A binder for this site had to settle on a chemically mixed surface, where basic and acidic side chains lay close to aromatic rings, small nonpolar groups and exposed backbone. Covering such a surface displaces water, a cost that has to be repaid by close packing or well-placed polar partners. The target was a flavin reductase family protein from Hyphomicrobiales, and the starting design was a helical minibinder of 64 residues. Every structure and every change in binding described here came from computation, not experiment.

Target sequence: MSEEIKDQFRQAMRRLASTVTIVTTRNKGVIAGMTASAVTSLSMAPPSLLVCVNKTAGLHPSISSTDYFCVNILRHGQDEISNAFAGKLTADQRFAVGSWGHEKSVPYLRDAQAAIFCKRATVYEHGTHSIIVGEAVELMLGHPITPLVHVDGRYSAVAPSFQG

Starting binder: MTEAERIFLLYMKAMSYLSRNGLPSDPESARKELRKQYGVTLSDAELKAVSDRYEDFMDENFLN

Co-folded model of the target and the binder:
Amino acid sequence: MSEEIKDQFRQAMRRLASTVTIVTTRNKGVIAGMTASAVTSLSMAPPSLLVCVNKTAGLHPSISSTDYFCVNILRHGQDEISNAFAGKLTADQRFAVGSWGHEKSVPYLRDAQAAIFCKRATVYEHGTHSIIVGEAVELMLGHPITPLVHVDGRYSAVAPSFQG
Amino acid sequence: MTEAERIFLLYMKAMSYLSRNGLPSDPESARKELRKQYGVTLSDAELKAVSDRYEDFMDENFLN
């Protein structure tokens, strides 16, 4: 019964298209980053988002204890950056993929679709995960809007609207 | 690195190439790209192993 529900839930979630992000931070001088799609806007008052992070993920100790983190929304064509931050690479190997700058000591992807610098606020816990609220304090926006999508276990893109 | 790990990394590159270019990104298409771009020929068993690993990798990282 619970295994059947888990399988159906996995199948359901493959239908949920999401934008691929890299969540990055620095903790005690050590940079960290992880591919994530469990990111959503939360409020405009104040401007805020949340990120869901597995407690066993390598990023979790850093993002749980630092003041700032960055949500780097990836562009179409940045699949290899996503793969690097999702795999077994060391932090040094991960950050060797892509062009990274630093702001508030936090790494950010220079050519991302957007880089959203957050001050960490409330942290909630449920099961295996923490829900980490971030209040946006600085943003860098890329043009045009062509984000990297994940759907059905594949990377994808958004079709251009109204272009014919 | 092991041969299996090398094949997995090349498979990820093939899948990324297919996705970026709007091409079908099913395992058979990736097998063709592995041969075409990297000179790697996978048996059916090897393809199943690497494609199952890729599916797990994607699920793990995007289902959290």

In the starting model, binder helix 1 lay along the target's Asp79, Asn83 and Tyr155. Helix 3 placed Phe57, Met58 and Phe62 against the target, while its Glu55 and Asp59 formed salt bridges with the target's Arg14. Each candidate was made by editing the reference, the best binder so far, and was judged against it. The starting design was the first reference.

The first candidate, F57L with D59N, was a far poorer predicted binder. In the reference, Phe57 had rested on the target's Asn83 and Ala86, and Asp59 had paired with the target's Arg14. The candidate could not be placed reliably, so its contacts were unknown. Losing the flat ring or the negative charge could have been responsible.

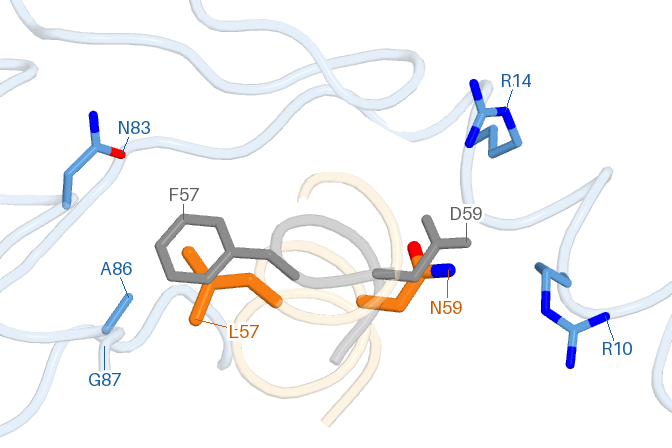
F57L and D59N near the target's Arg10, Arg14, Asn83 and Ala86, with old side chains in gray, new ones in orange and target residues in blue. These views use one predicted model apiece and draw its polar contacts as dashes; the text follows the consensus of the predictions, so the two can differ.

S16N, in helix 1, was expected to reduce affinity. Asn16 lay against the target's Asp79, as serine had, and elsewhere the binder even gained a hydrogen bond from Ser25 to the target's Arg154 and a salt bridge from Asp59 to its Arg10. These contacts did not explain the decline, though the larger amide may have fitted less comfortably.

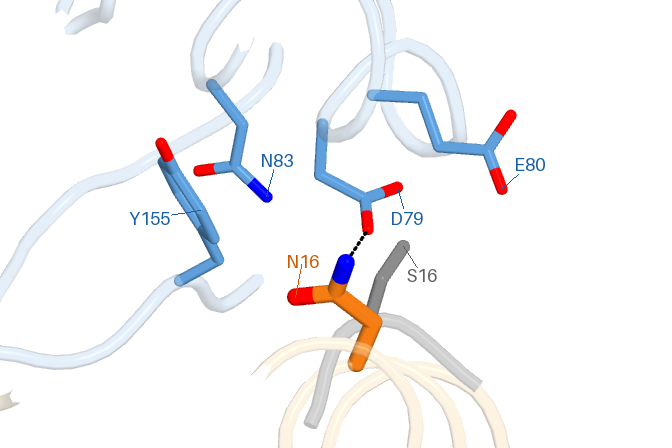
S16N beside the target's Asp79, Glu80 and Asn83.

With S25Y and M58R, predicted binding was much weaker. Ser25, in a binder loop, had only grazed the target's Arg154, whereas Met58 in helix 3 had nestled against the target's Gly153, Arg154 and Tyr155. No trustworthy pose emerged. A new positive charge beside Arg154 was a plausible cause, but so was the bulky tyrosine.

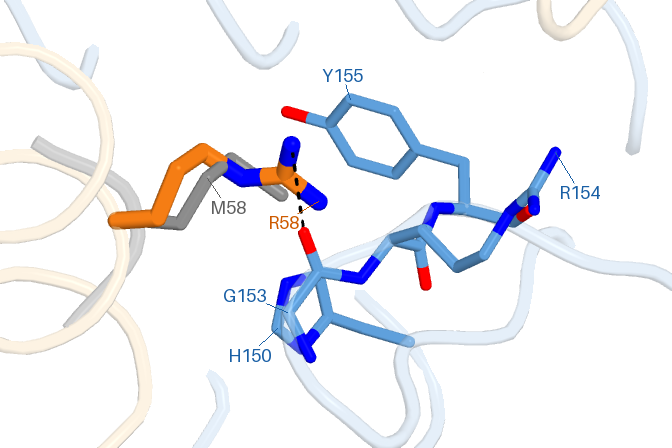
M58R with the target's His150, Gly153, Arg154 and Tyr155.

S25P together with F57Y gave a poorer predicted binder, again with an uncertain placement. Proline would have restricted the loop near the target's Arg154, and tyrosine added a hydroxyl to the ring that had covered the target's Asn83 and Ala86. Their effects could not be separated.

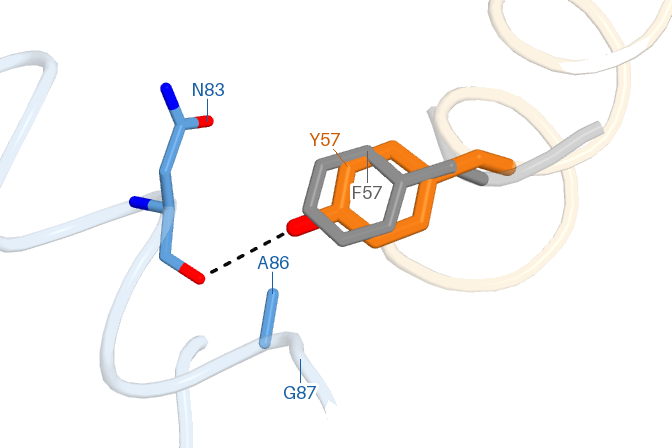
F57Y near the target's Asn83, Ala86 and Gly87.

L63V left predicted binding essentially unchanged, and the starting design remained the reference. At the end of helix 3, valine reached the same target residues as leucine, Arg10 and Met13, which suggested that the shorter hydrophobic side chain was sufficient.

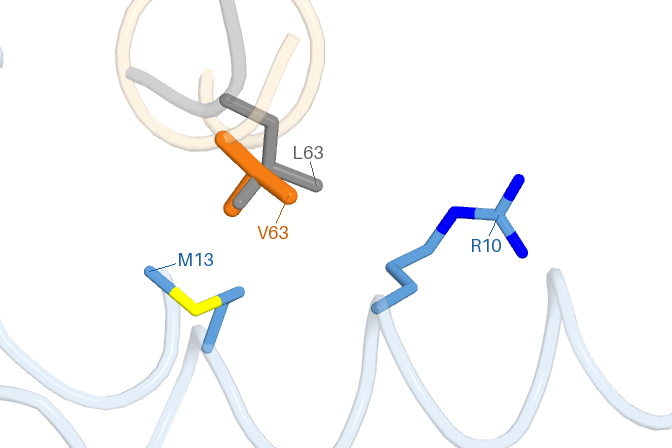
L63V against the target's Arg10 and Met13.

The modelled interface improved with S19N and S25V. Ser19 in helix 1 had touched the target's Tyr155 and hydrogen-bonded to its backbone. Asn19 instead bonded to the target's Asp79 while lying against Tyr155 and Ser156, its longer amide apparently spanning the gap between them. In the loop, Val25 turned a glancing contact with the target's Arg154 into packing and a backbone hydrogen bond. Either edit may have supplied the gain, and both were carried into the new reference.

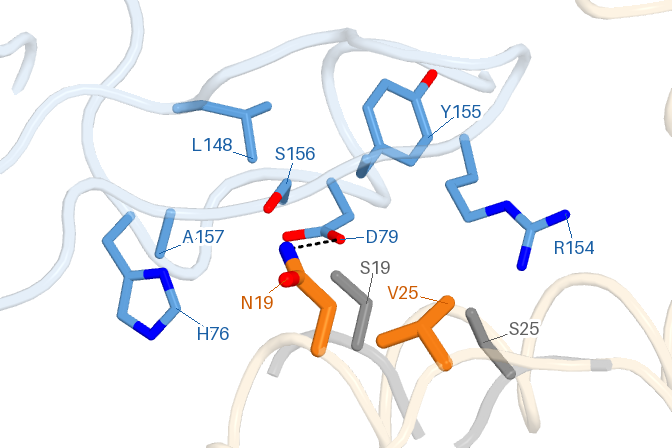
S19N and S25V among the target's Asp79, Arg154, Tyr155 and Ser156.

F57W with D59Y weakened predicted binding. Trp57 still covered the target's Asn83 and Ala86 but missed Gly87, which phenylalanine reached in this reference. Tyr59 spread across the target's Arg10, Arg14, His150 and Gly153 and bonded to the Gly153 backbone, but gave up the salt bridge with Arg14. Binder Arg20 also exchanged its backbone bond to the target's His76 for a salt bridge with Glu80. The wider coverage may not have repaid the lost charge at position 59, although tryptophan could also have been at fault.

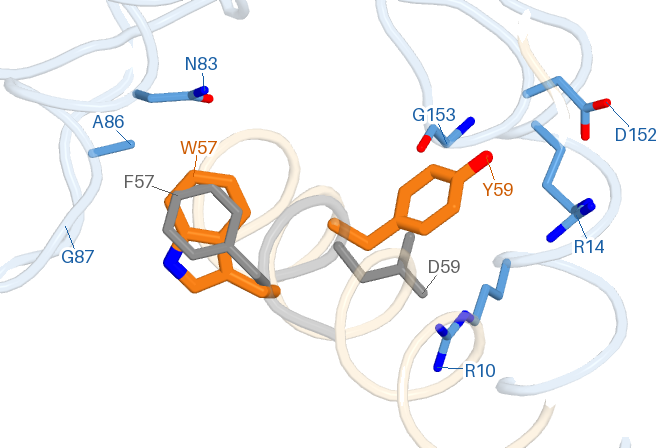
F57W and D59Y with the target's Arg10, Arg14, Asn83, Ala86 and Gly153.

S51A and E55D, both in helix 3, made no appreciable difference to predicted binding and were not kept. Position 51 had no lasting target contact with either side chain. The shorter Asp55 paired with the target's Arg154 in place of Arg14. Binder Met15 also met Arg154, while Val25 lost its backbone bond to that residue. The gains and losses seemed roughly to cancel.

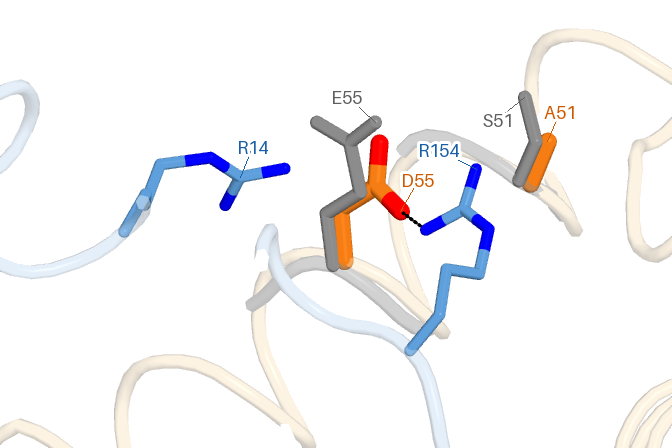
S51A and E55D, shown with the target's Arg14 and Arg154.

The candidate carrying M12K and S16A was a better predicted binder and became the reference. Met12 in helix 1 had packed against the target's Asn83, which Lys12 only brushed. Ala16 kept the contact with the target's Asp79, and binder Asn19 gained a hydrogen bond to the backbone of the target's Ser156. Small, helix-favoring alanine may have let the helix seat better, and lysine may have suited the nearby acidic surface, but neither was tested alone.

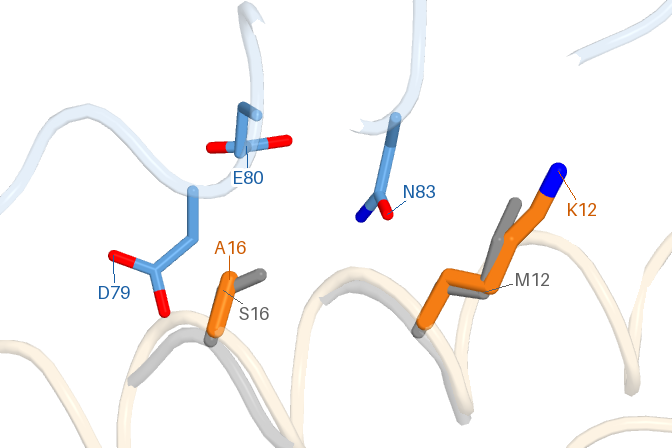
M12K and S16A facing the target's Asp79, Glu80 and Asn83.

L9G with V25D was expected to reduce affinity sharply. Asp25 still touched the target's Arg154 and formed a salt bridge with it, but lacked valine's backbone bond. Position 9 made no persistent target contact before or after, yet glycine there could have loosened helix 1. Consistent with a disturbed helix, binder Lys13 lost its salt bridge to the target's Glu80, and Asn19 traded its bonds to the target's Asp79 and Ser156 for one to the Tyr155 backbone. Whichever edit was responsible, the new ion pair did not compensate.

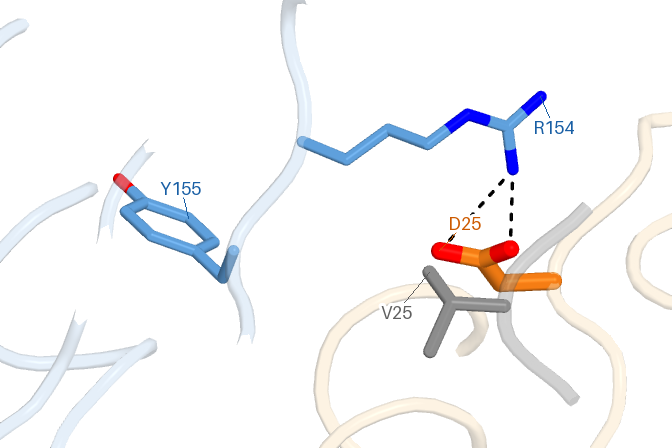
V25D beside the target's Arg154 and Tyr155.

N61A strengthened predicted binding and was carried forward. Asn61 in helix 3 had packed against the target's Ala86 and hydrogen-bonded to its backbone, whereas alanine made only faint contact with the target's Thr35 and Ala86. The contacts alone did not account for the gain. Alanine's greater helix propensity, or the lower cost of burying a methyl group than an amide, may have outweighed the lost bond.

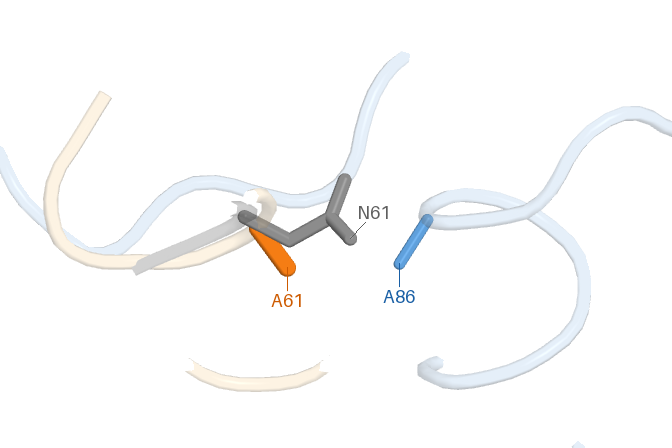
N61A next to the target's Ala86.

The modelled interface deteriorated with A16M. Methionine reached the target's Glu80 as well as Asp79, and binder Arg20 gained a bond to the target's Gly77 backbone. However, Lys13 lost its salt bridge to the target's Glu80, and Asn19 lost both its packing on Asp79 and its bond to the Ser156 backbone. Taken with S16N, this suggested that larger side chains at position 16 kept helix 1 from seating closely.

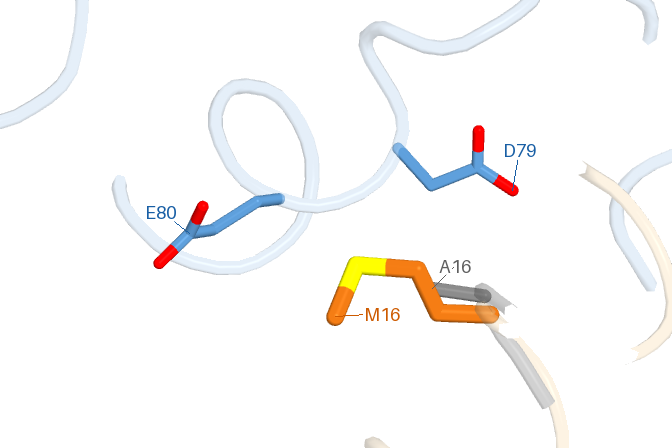
A16M against the target's Asp79 and Glu80.

N19L and R20N together produced a much poorer predicted binder. Leu19 packed against the target's His76, Tyr155 and Ser156 and made a backbone bond to His76, but its side chain could not replace the amide's bonds to Asp79 and Ser156. Asn20 bonded to the target's Gly77 backbone, giving up arginine's packing there and its backbone bond to His76. Removing both a hydrogen-bonding amide and a positive charge near the acidic patch was probably costly, in unknown proportions.

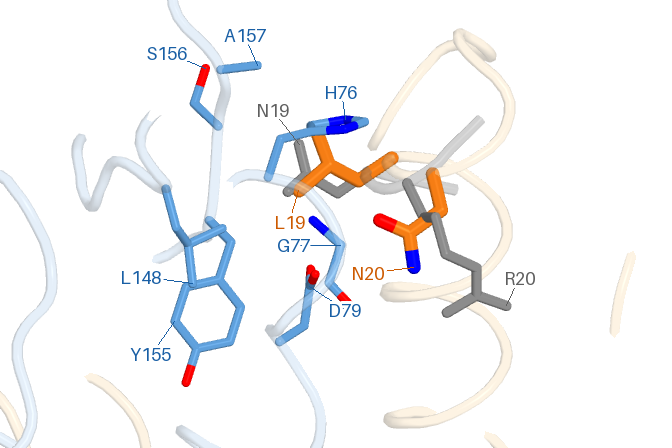
N19L and R20N near the target's His76, Gly77, Asp79, Tyr155 and Ser156.

For F57M with A61G, predicted binding was far weaker, and no dependable pose was found. Flexible methionine replaced the ring that had covered the target's Asn83 and Ala86, and glycine removed a helix-stabilizing methyl group one turn away. Either change could have unsettled this face of helix 3.

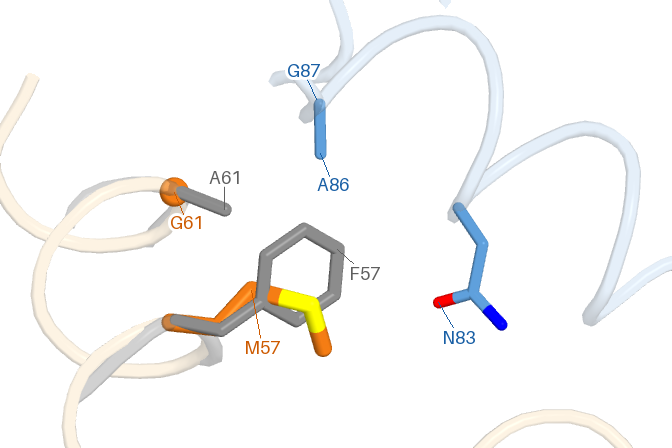
F57M and A61G laid onto the earlier design's pose, with the target's Asn83, Ala86 and Gly87.

N19Y with N64T made the modelled interface deteriorate severely. Tyr19 touched a broad patch of the target, including Asp79, Leu148, Tyr155 and Ser156, and bonded to His76 and the Gly77 backbone, but lost asparagine's bonds to Asp79 and Ser156. Binder Lys13 and Ala16 lost their target contacts, and Arg20 switched from the target's His76 to Asp79, as though the ring had displaced helix 1. At the binder's C-terminus, Thr64 merely touched the target's His129, where Asn64 had made backbone bonds to Asn54 and His129. That loss may also have contributed.

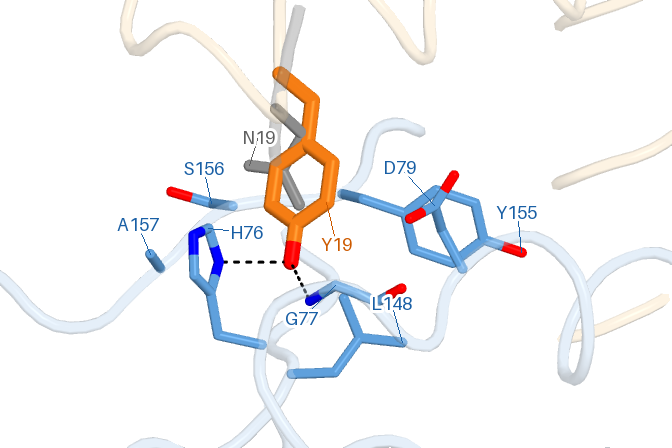
N19Y among the target's His76, Gly77, Asp79, Leu148, Tyr155 and Ser156.

F62Y was expected to lower affinity. Phe62 in helix 3 had sat in a pocket formed by the target's Val20, Thr35, Ala36, Ser37, His150 and Tyr155. Tyrosine kept most of this packing and bonded to the target's Ser82, but lost contact with Ala36. The bond probably did not repay the cost of accommodating a hydroxyl and stripping it of water.

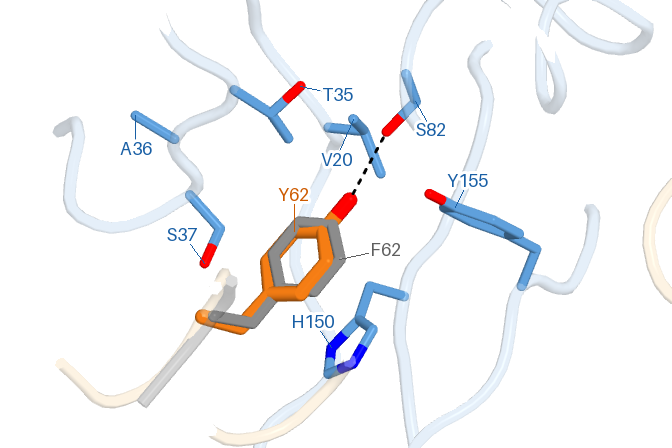
F62Y with the target's Val20, Thr35, Ala36, Ser37, Ser82, His150 and Tyr155.

Combining E55D with F62Y also gave a poorer predicted binder. Asp55 again switched from the target's Arg14 to Arg154, and binder Val25 again lost its backbone bond. Tyr62 now bonded to the target's Tyr155 as well as Ser82, but still missed Ala36. Since E55D had been tolerated alongside S51A and F62Y had been unfavorable alone, tyrosine was the likelier cause.

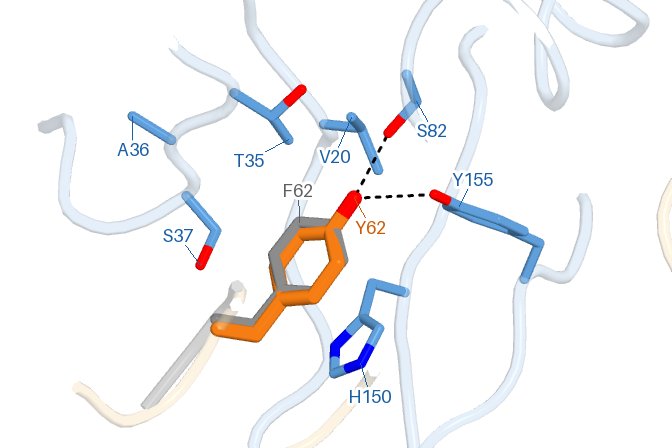
F62Y amid the target's Val20, Thr35, Ala36, Ser37, Ser82, His150 and Tyr155.

The best design overall was the reference established by N61A, which carried M12K, S16A, S19N, S25V and N61A. It was a far better predicted binder than the start, and its interface was modelled with confidence.

Final binder: MTEAERIFLLYKKAMAYLNRNGLPVDPESARKELRKQYGVTLSDAELKAVSDRYEDFMDEAFLN

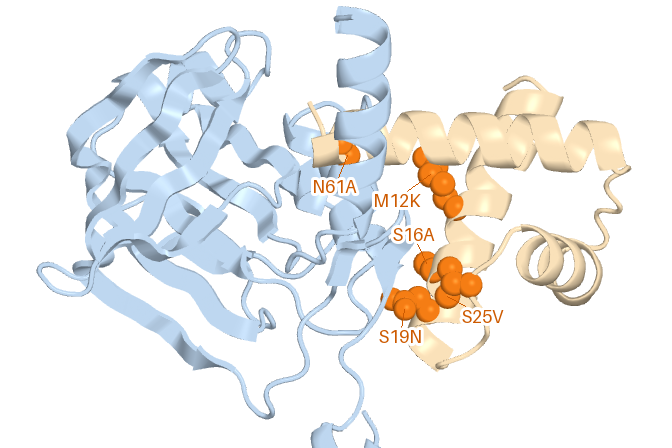
The whole final complex, with the target in pale blue, the binder in pale orange and the side chains that differ from the start as orange spheres.

On helix 3, the predictions favored phenylalanine over tyrosine at position 62, in the pocket between the target's Val20 and Tyr155, and alanine over asparagine at 61. They also supported keeping Phe57 on the target's Asn83 and Ala86, Met58 against its Gly153 to Tyr155 stretch, and an acid at 59 facing its Arg10 and Arg14, although those positions were only changed in paired edits. Position 55 tolerated either acid, and 63 either leucine or valine.

On helix 1, the predictions favored a small residue at 16 against the target's Asp79. With the same caution about paired edits, they favored asparagine at 19 linking the target's Asp79 and Ser156, basic residues at 12, 13 and 20 near the acidic patch, and valine in the loop at 25 against the target's Arg154. The final model was also held by backbone bonds from Asn64 to the target's Asn54 and His129. The predictions argued against bulk at 16 or 19, a hydroxyl on the ring at 62 and, less directly, glycine within the helices or a positive charge at 58. An added hydrogen bond or salt bridge was not in itself a sign of stronger predicted binding, especially when neighboring contacts were lost with it.